# Side-chain requirements of a minibinder against a CsoR family regulator

The target was a CsoR family transcriptional regulator from the Terrabacteria group, or possibly one domain of it: MAESKRYRNEARDEREIKMLKNRLHRMIGQMQGIEKMIDEGRYCGDIILQIGALESALQSFGYMLLNEHLHCCVVNDIHTGKTETMDEVMELIKKLK

The starting design was an 87-residue minibinder: SEEEALAQFLRRLPKVKAMTRRLTDALEGYVRQLKDSVIALNAAEAQGGGKGEKKAKETRAIIASLLSKIFSTADKLANDDKLLEPD

Structure prediction before any mutation:
Amino acid sequence: MAESKRYRNEARDEREIKMLKNRLHRMIGQMQGIEKMIDEGRYCGDIILQIGALESALQSFGYMLLNEHLHCCVVNDIHTGKTETMDEVMELIKKLK
Amino acid sequence: SEEEALAQFLRRLPKVKAMTRRLTDALEGYVRQLKDSVIALNAAEAQGGGKGEKKAKETRAIIASLLSKIFSTADKLANDDKLLEPD
Repeated sequence: MAESKRYRNEARDEREIKMLKNRLHRMIGQMQGIEKMIDEGRYCGDIILQIGALESALQSFGYMLLNEHLHCCVVNDIHTGKTETMDEVMELIKKLK
Repeated sequence: SEEEALAQFLRRLPKVKAMTRRLTDALEGYVRQLKDSVIALNAAEAQGGGKGEKKAKETRAIIASLLSKIFSTADKLANDDKLLEPD
């Protein structure tokens, strides 16, 4: 019923968190821009263009997080002879497609 | 003009999506190959001896190559503006 929460094995430093939040902030601004376009009665083609750009930005952000996970966790699995992270990564890639 | 921007967007969007899909499929394939290679490395190390050591060395080289491809591909996917190349 309630979803289990998973956490990172190692915390991000403040600089890494700030970089991630800055990228999210830009995407929040893109959403606010779309809201403004709706208020202005903009042509739906213009709004769809912005939706396309936001979709691309979200996908790239997902791959940025996945890239970080690969660098952190896949190398560790290799050193310990495990393959669980590789299975997890393949499933996450399917969700980002 | 708005017309020109829309036309440019429509031309770029299919190419960006196609490139993203191609890179995503490649990344998944490399990770699958990495899994297989780690299994092979575990088996070679368990075998031991000269033959096992030779196989392990070869497999570690394959793993290093796959890691390079994985990291390069994931970096390209994470960078939205660099996914599309002119043809």

The site was largely helical. Binder helix 1 ran from target L49, past a nonpolar patch formed by M86, M90 and I93, to the target loop at G81. Binder helix 2 lay along target I78, L70, Y63 and S60. All structures and binding effects described here were computed, and none was measured. Each design was compared with the template, the best design available at that point, from which it was made.

## Helix 1 near target G81 and M90

With the starting template as the baseline, N42→H left predicted affinity about level. Both side chains rested against target G81 and hydrogen-bonded to its backbone. Histidine also bonded to the backbone of target I78, without evident benefit, and N42 was retained.

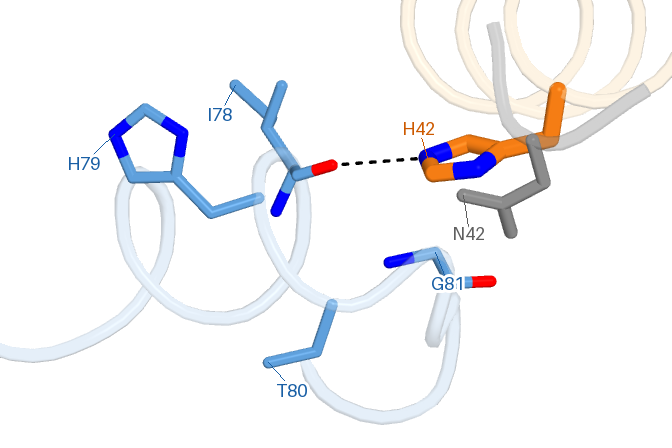
N42→H beside target I78 and G81, with the old side chain in gray, the new one in orange and target residues in blue. The close-ups each come from a single predicted structure, whose polar contacts are dashed; the description keeps to bonds found in a majority of the models.

Carrying R32→K, the binder was predicted to engage the target much as before. Lysine preserved both the positive charge and the contact with target M90, and the template stood.

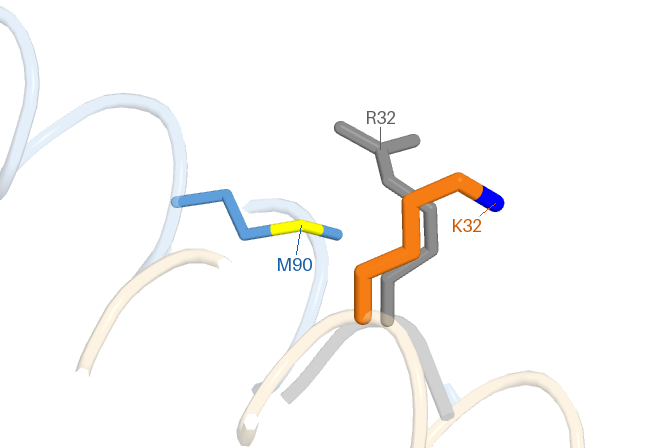
R32→K beside target M90.

## Helix 2 and the surface around target S60

The D80→A design was modelled to bind far more strongly than the template, and replaced it. Aspartate had hydrogen-bonded to target S60, which alanine only grazed. The neighbouring binder residue D81, however, gained a salt bridge to target R23 and contacts with S56 and A57, while binder K17 lost its bridge to target E55. Removing one of two adjacent carboxylates may have let the other settle into a better position.

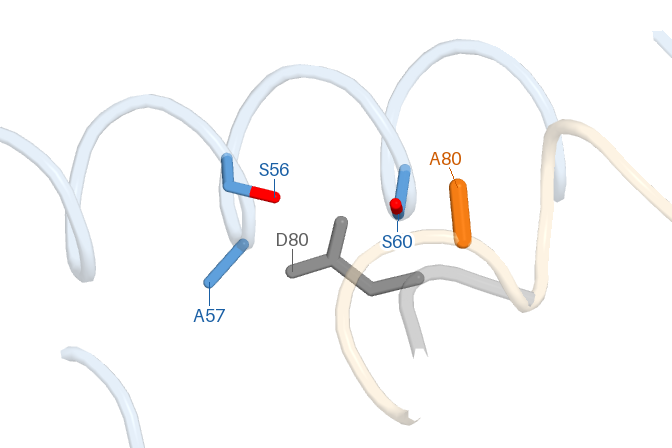
D80→A with target S56, A57 and S60.

The L84→F substitution seemed to hurt predicted binding and was dropped. Phenylalanine pressed against target S56, which leucine had scarcely reached, but binder D81 lost its hydrogen bond to target S60, and binder F9 its contact with target A53. The larger ring possibly disturbed more useful interactions than it supplied.

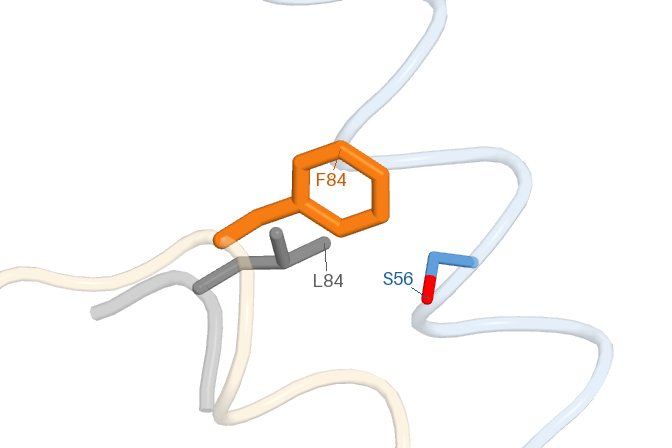
L84→F beside target S56.

Where A78→M was made, computed affinity was essentially preserved. Methionine kept the backbone hydrogen bond to target R23 and the contacts with Y63 and M64, and extended to target N67. The extra reach brought no clear advantage, so alanine stayed.

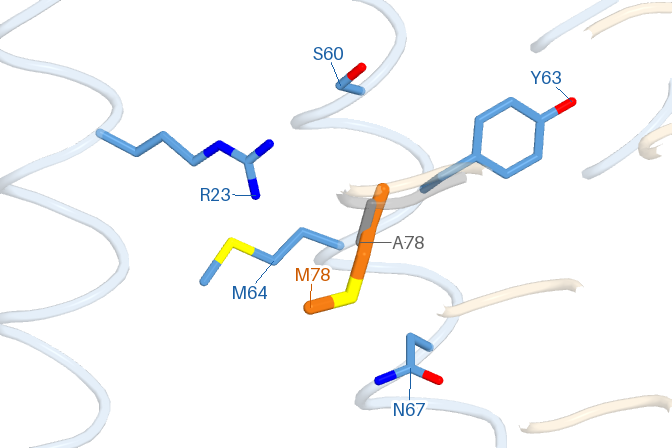
A78→M among target R23, Y63, M64 and N67.

Relative to the template, A78→Y/A80→Q lowered predicted affinity sharply and was discarded. Tyrosine reached target N67, and its backbone bonded to target S60 in place of R23. Glutamine hydrogen-bonded to target S56 and S60, while binder L77 lost its backbone bond to S60. The added bulk may have shifted helix 2, although neither substitution was tested alone.

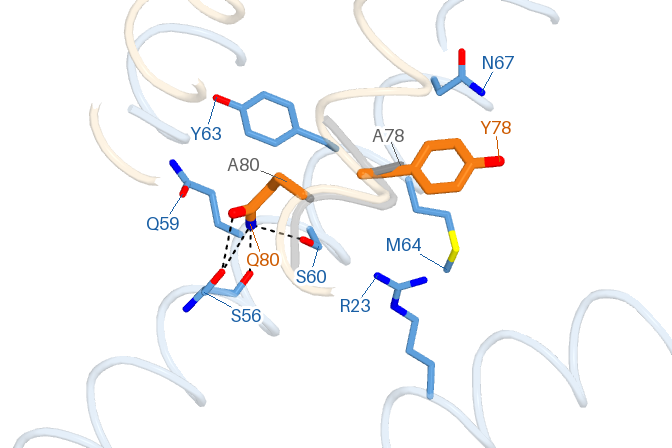
A78→Y/A80→Q with target R23, S56, S60, Y63 and N67.

## Contacts along both helices

With V38→Y in helix 1, the binder was expected to bind less readily, and valine was kept. Valine had nestled among target G81, T83 and M86, whereas tyrosine lay against I78 and M86. Binder L34 and I63 both lost contact with target I78, suggesting that the ring displaced its own neighbours.

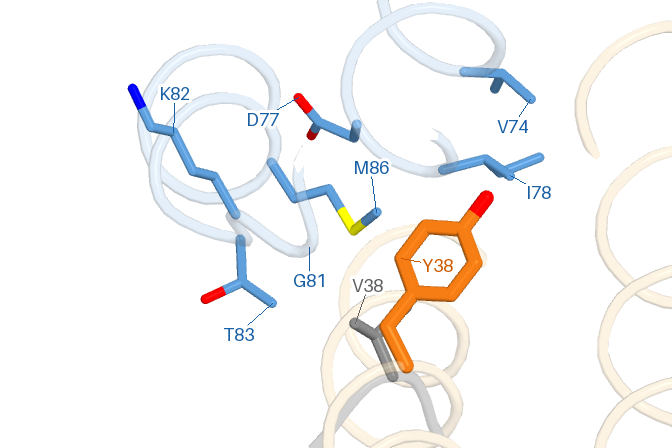
V38→Y among target I78, G81, T83 and M86.

The T24→Y/F71→Q design bound far more weakly than the template in the prediction and was set aside. Binder Y24 remained against target Y63 and K97 but hydrogen-bonded to Q59 instead of Y63. On helix 2, F71 had covered target L70 and H71, whereas glutamine only skimmed N67 and H71. Either crowding at position 24 or lost nonpolar contact at 71 could have been responsible.

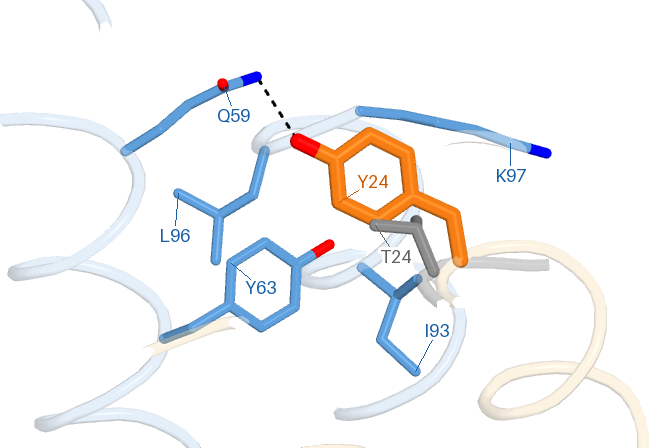
T24→Y with target Q59, Y63 and K97.

The A78→E substitution appeared to do little to modelled binding and was not adopted. Glutamate exchanged the contact with target Y63 for a hydrogen bond to N67. Like alanine and methionine, it kept the backbone bond to target R23 and the contact with M64, which may explain why these three were interchangeable.

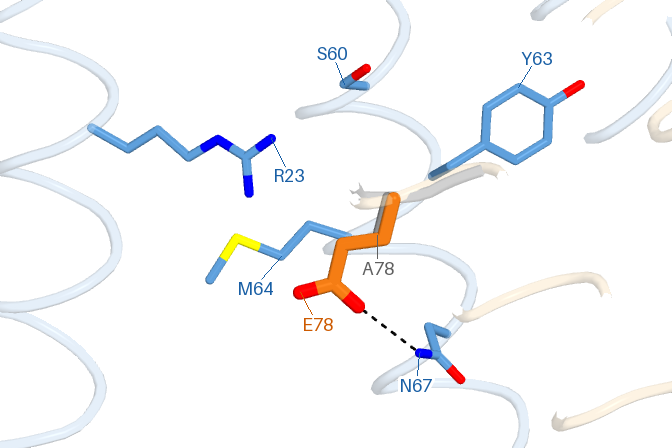
A78→E among target R23, Y63, M64 and N67.

Where D81→P was introduced, predicted affinity fell steeply, so aspartate remained. Proline still touched target S56, A57 and S60, but the salt bridge to R23 and the hydrogen bonds to S60 disappeared. Proline has neither a charge nor a backbone NH, and it may also have distorted the helix. A restored bridge from binder K17 to target E55 did not compensate.

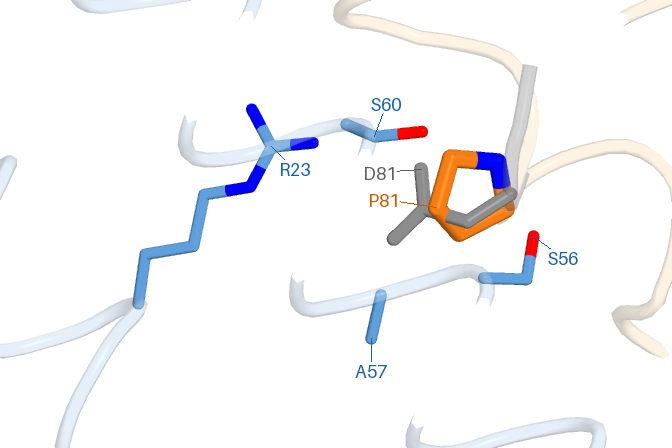
D81→P with target R23, S56, A57 and S60.

## The face around target Y63 and I93

Against the same template, L77→V held computed affinity near baseline and was not carried forward. The shorter side chain still met target Y63, and the backbone bond to target S60 survived. Elsewhere, gains and losses apparently offset each other: binder K17 paired with target E55, for example, while binder T24 lost its hydrogen bond to target Y63.

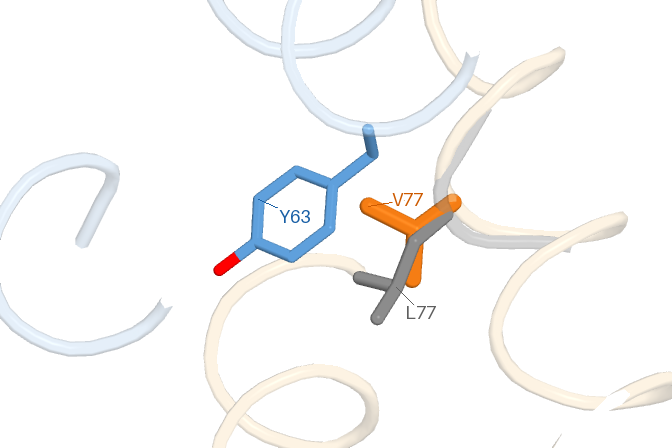
L77→V beside target Y63.

Bearing T24→G, the binder was predicted to bind more readily and became the template. Threonine had contacted target Y63 and K97 and hydrogen-bonded to Y63, while glycine made only marginal contact. Along helix 1, however, K17 regained target E55, T20 hydrogen-bonded to target Q59, and E28 met target M90. Glycine usually destabilises a helix, but here the missing side chain may have allowed a closer fit.

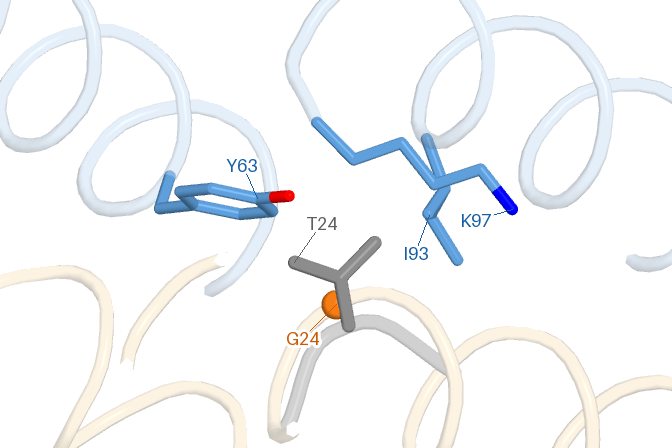
T24→G with target Y63, I93 and K97.

The E28→W design was computed to bind about as strongly as the new template, which was retained. Tryptophan kept the contacts with target M90, I93 and K94 and bonded to the M90 backbone, but gave up salt bridges to target K94 and K97. A large aromatic surface and charge pairing seemed to be of similar value here.

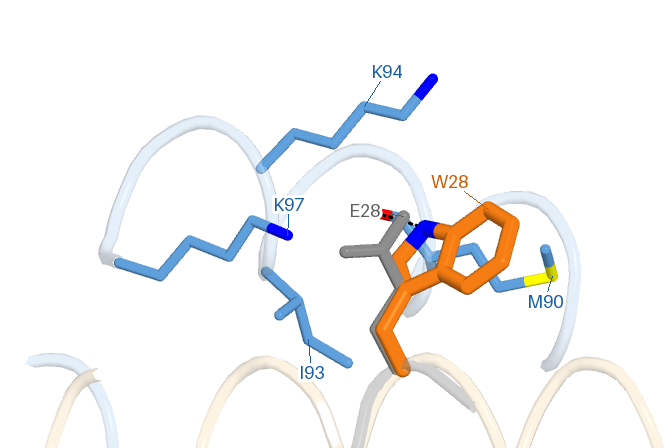
E28→W among target M90, I93, K94 and K97.

The L34→M/L77→W pair appeared to hurt predicted binding badly and was rejected. Methionine added target V74 to the existing contacts with I78 and M86. Tryptophan stretched beyond target Y63 to I93, L96 and K97 but lost the backbone bond to S60. Binder K17, T20 and F71 also parted from target E55, Q59 and L70, respectively. The indole may have wedged the interface apart, though its effect could not be separated from that of methionine.

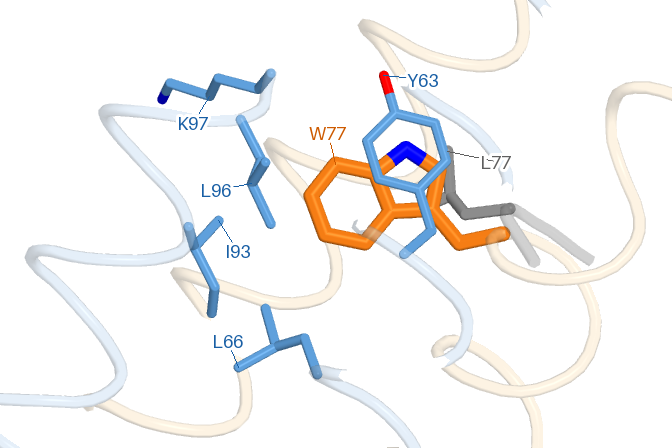
L77→W with target Y63, I93, L96 and K97.

Where V31→K was made, modelled affinity dropped severely, and the template was unchanged. Valine had sat against target M86, V89 and M90. The variant could not be placed reliably on the target, so its contacts were unknown, but burying a charge in this nonpolar patch would probably be costly.

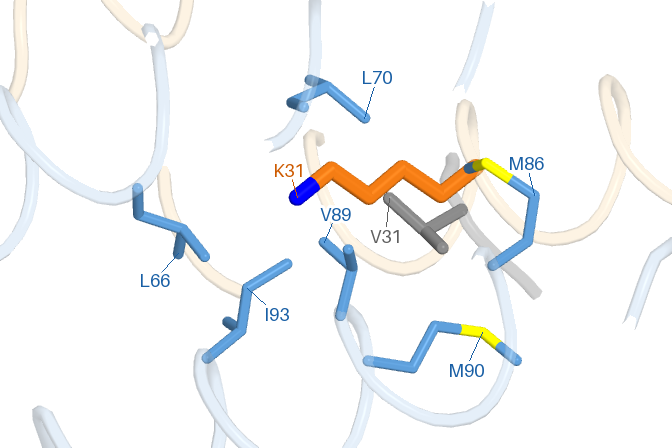
V31→K with target M86, V89, M90 and I93.

## Along the length of helix 1

Compared with the template, F9→L/L10→A raised predicted affinity, and both substitutions were carried forward. Binder L9 kept the contacts with target L49 and A53 and added Q50, while binder A10 still reached L49. Binder E2 gained a salt bridge to target R42, and binder L6 met target D46. Smaller side chains plausibly let the start of the helix approach more closely, although neither could be credited alone.

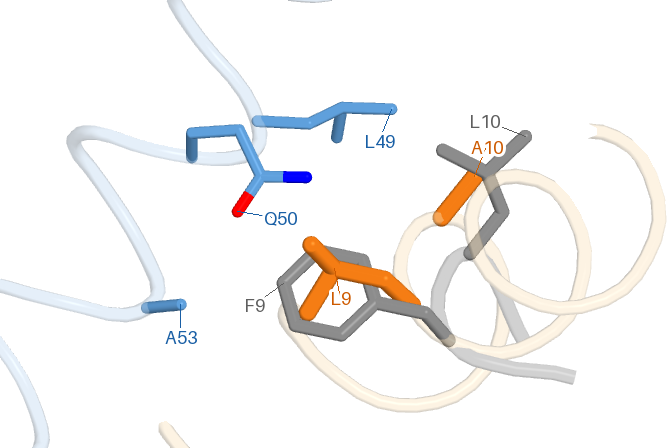
F9→L/L10→A with target L49, Q50 and A53.

With I39→L, the binder was expected to bind much as before. Leucine made fuller contact with target T83 than isoleucine had, but this peripheral gain apparently mattered little, and isoleucine was kept.

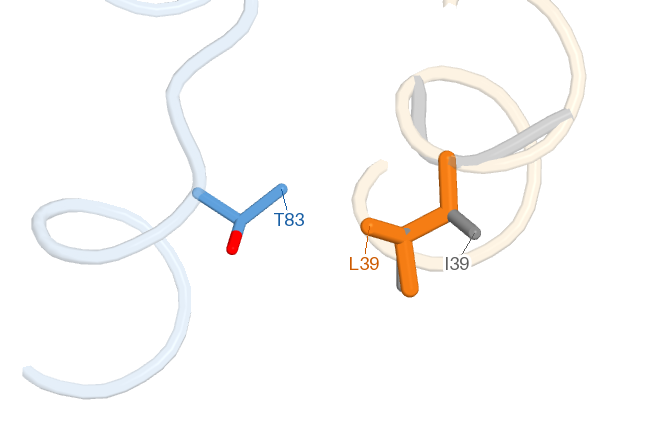
I39→L beside target T83.

The T20→Y design roughly matched the template in predicted binding strength and did not replace it. Tyrosine traded the hydrogen bond to target Q59 for bonds to S60 and the S56 backbone, and lay against S56 and Q59. Binder D81 meanwhile lost a hydrogen bond to target S60, so competition for that serine may have cancelled the gain.

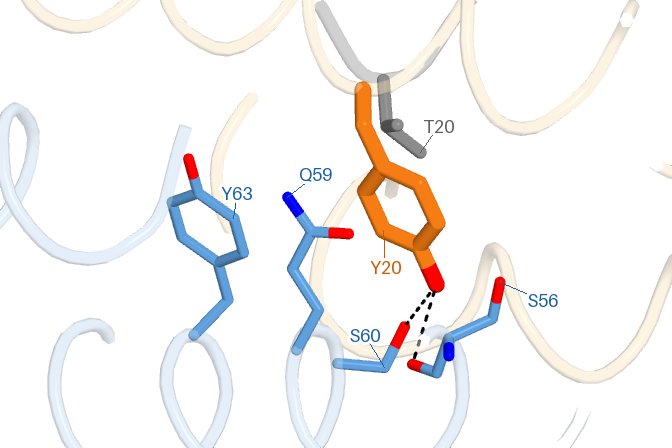
T20→Y with target S56, Q59 and S60.

## The interface as a whole

The best design, F9→L/L10→A/T24→G/D80→A, had a confidently modelled interface and was predicted to bind far better than the start: SEEEALAQLARRLPKVKAMTRRLGDALEGYVRQLKDSVIALNAAEAQGGGKGEKKAKETRAIIASLLSKIFSTADKLANADKLLEPD

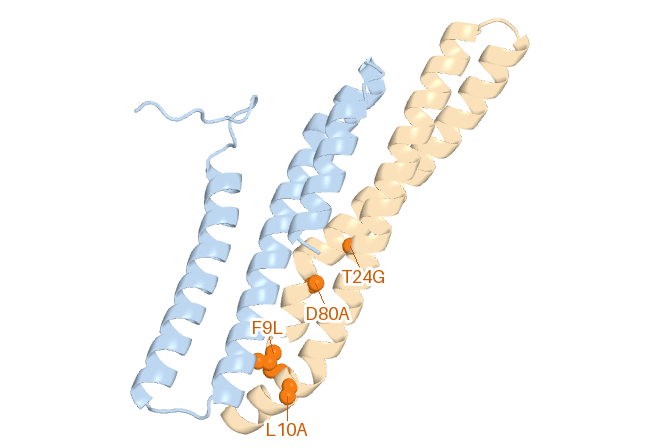
The final complex, with the target in pale blue, the binder in pale orange and side chains that differ from the start as orange spheres.

The predictions favoured a binder with a nonpolar core and a polar anchor. On helix 1, compact V31 and V38 suited the surface around target M86, with L27 and L34 alongside. On helix 2, F71 covered target L70 and H71, and either leucine or valine at 77 served against target Y63. Aspartate at binder position 81 supplied the anchor to target R23 and S60, while binder E2, K17, D25 and K35 met opposite charges along the site.

The predictions also favoured small residues where the helices approached the target: alanine at binder position 80, glycine at 24, and leucine with alanine at 9 and 10. Positions 20, 28, 32, 39, 42 and 78 tolerated the single substitutions tried, with no clear reward for added contacts. The changes to avoid, on this computed evidence, were lysine at 31, proline at 81, aromatic rings at 38 or 84, and the pairs A78→Y/A80→Q, T24→Y/F71→Q and L34→M/L77→W.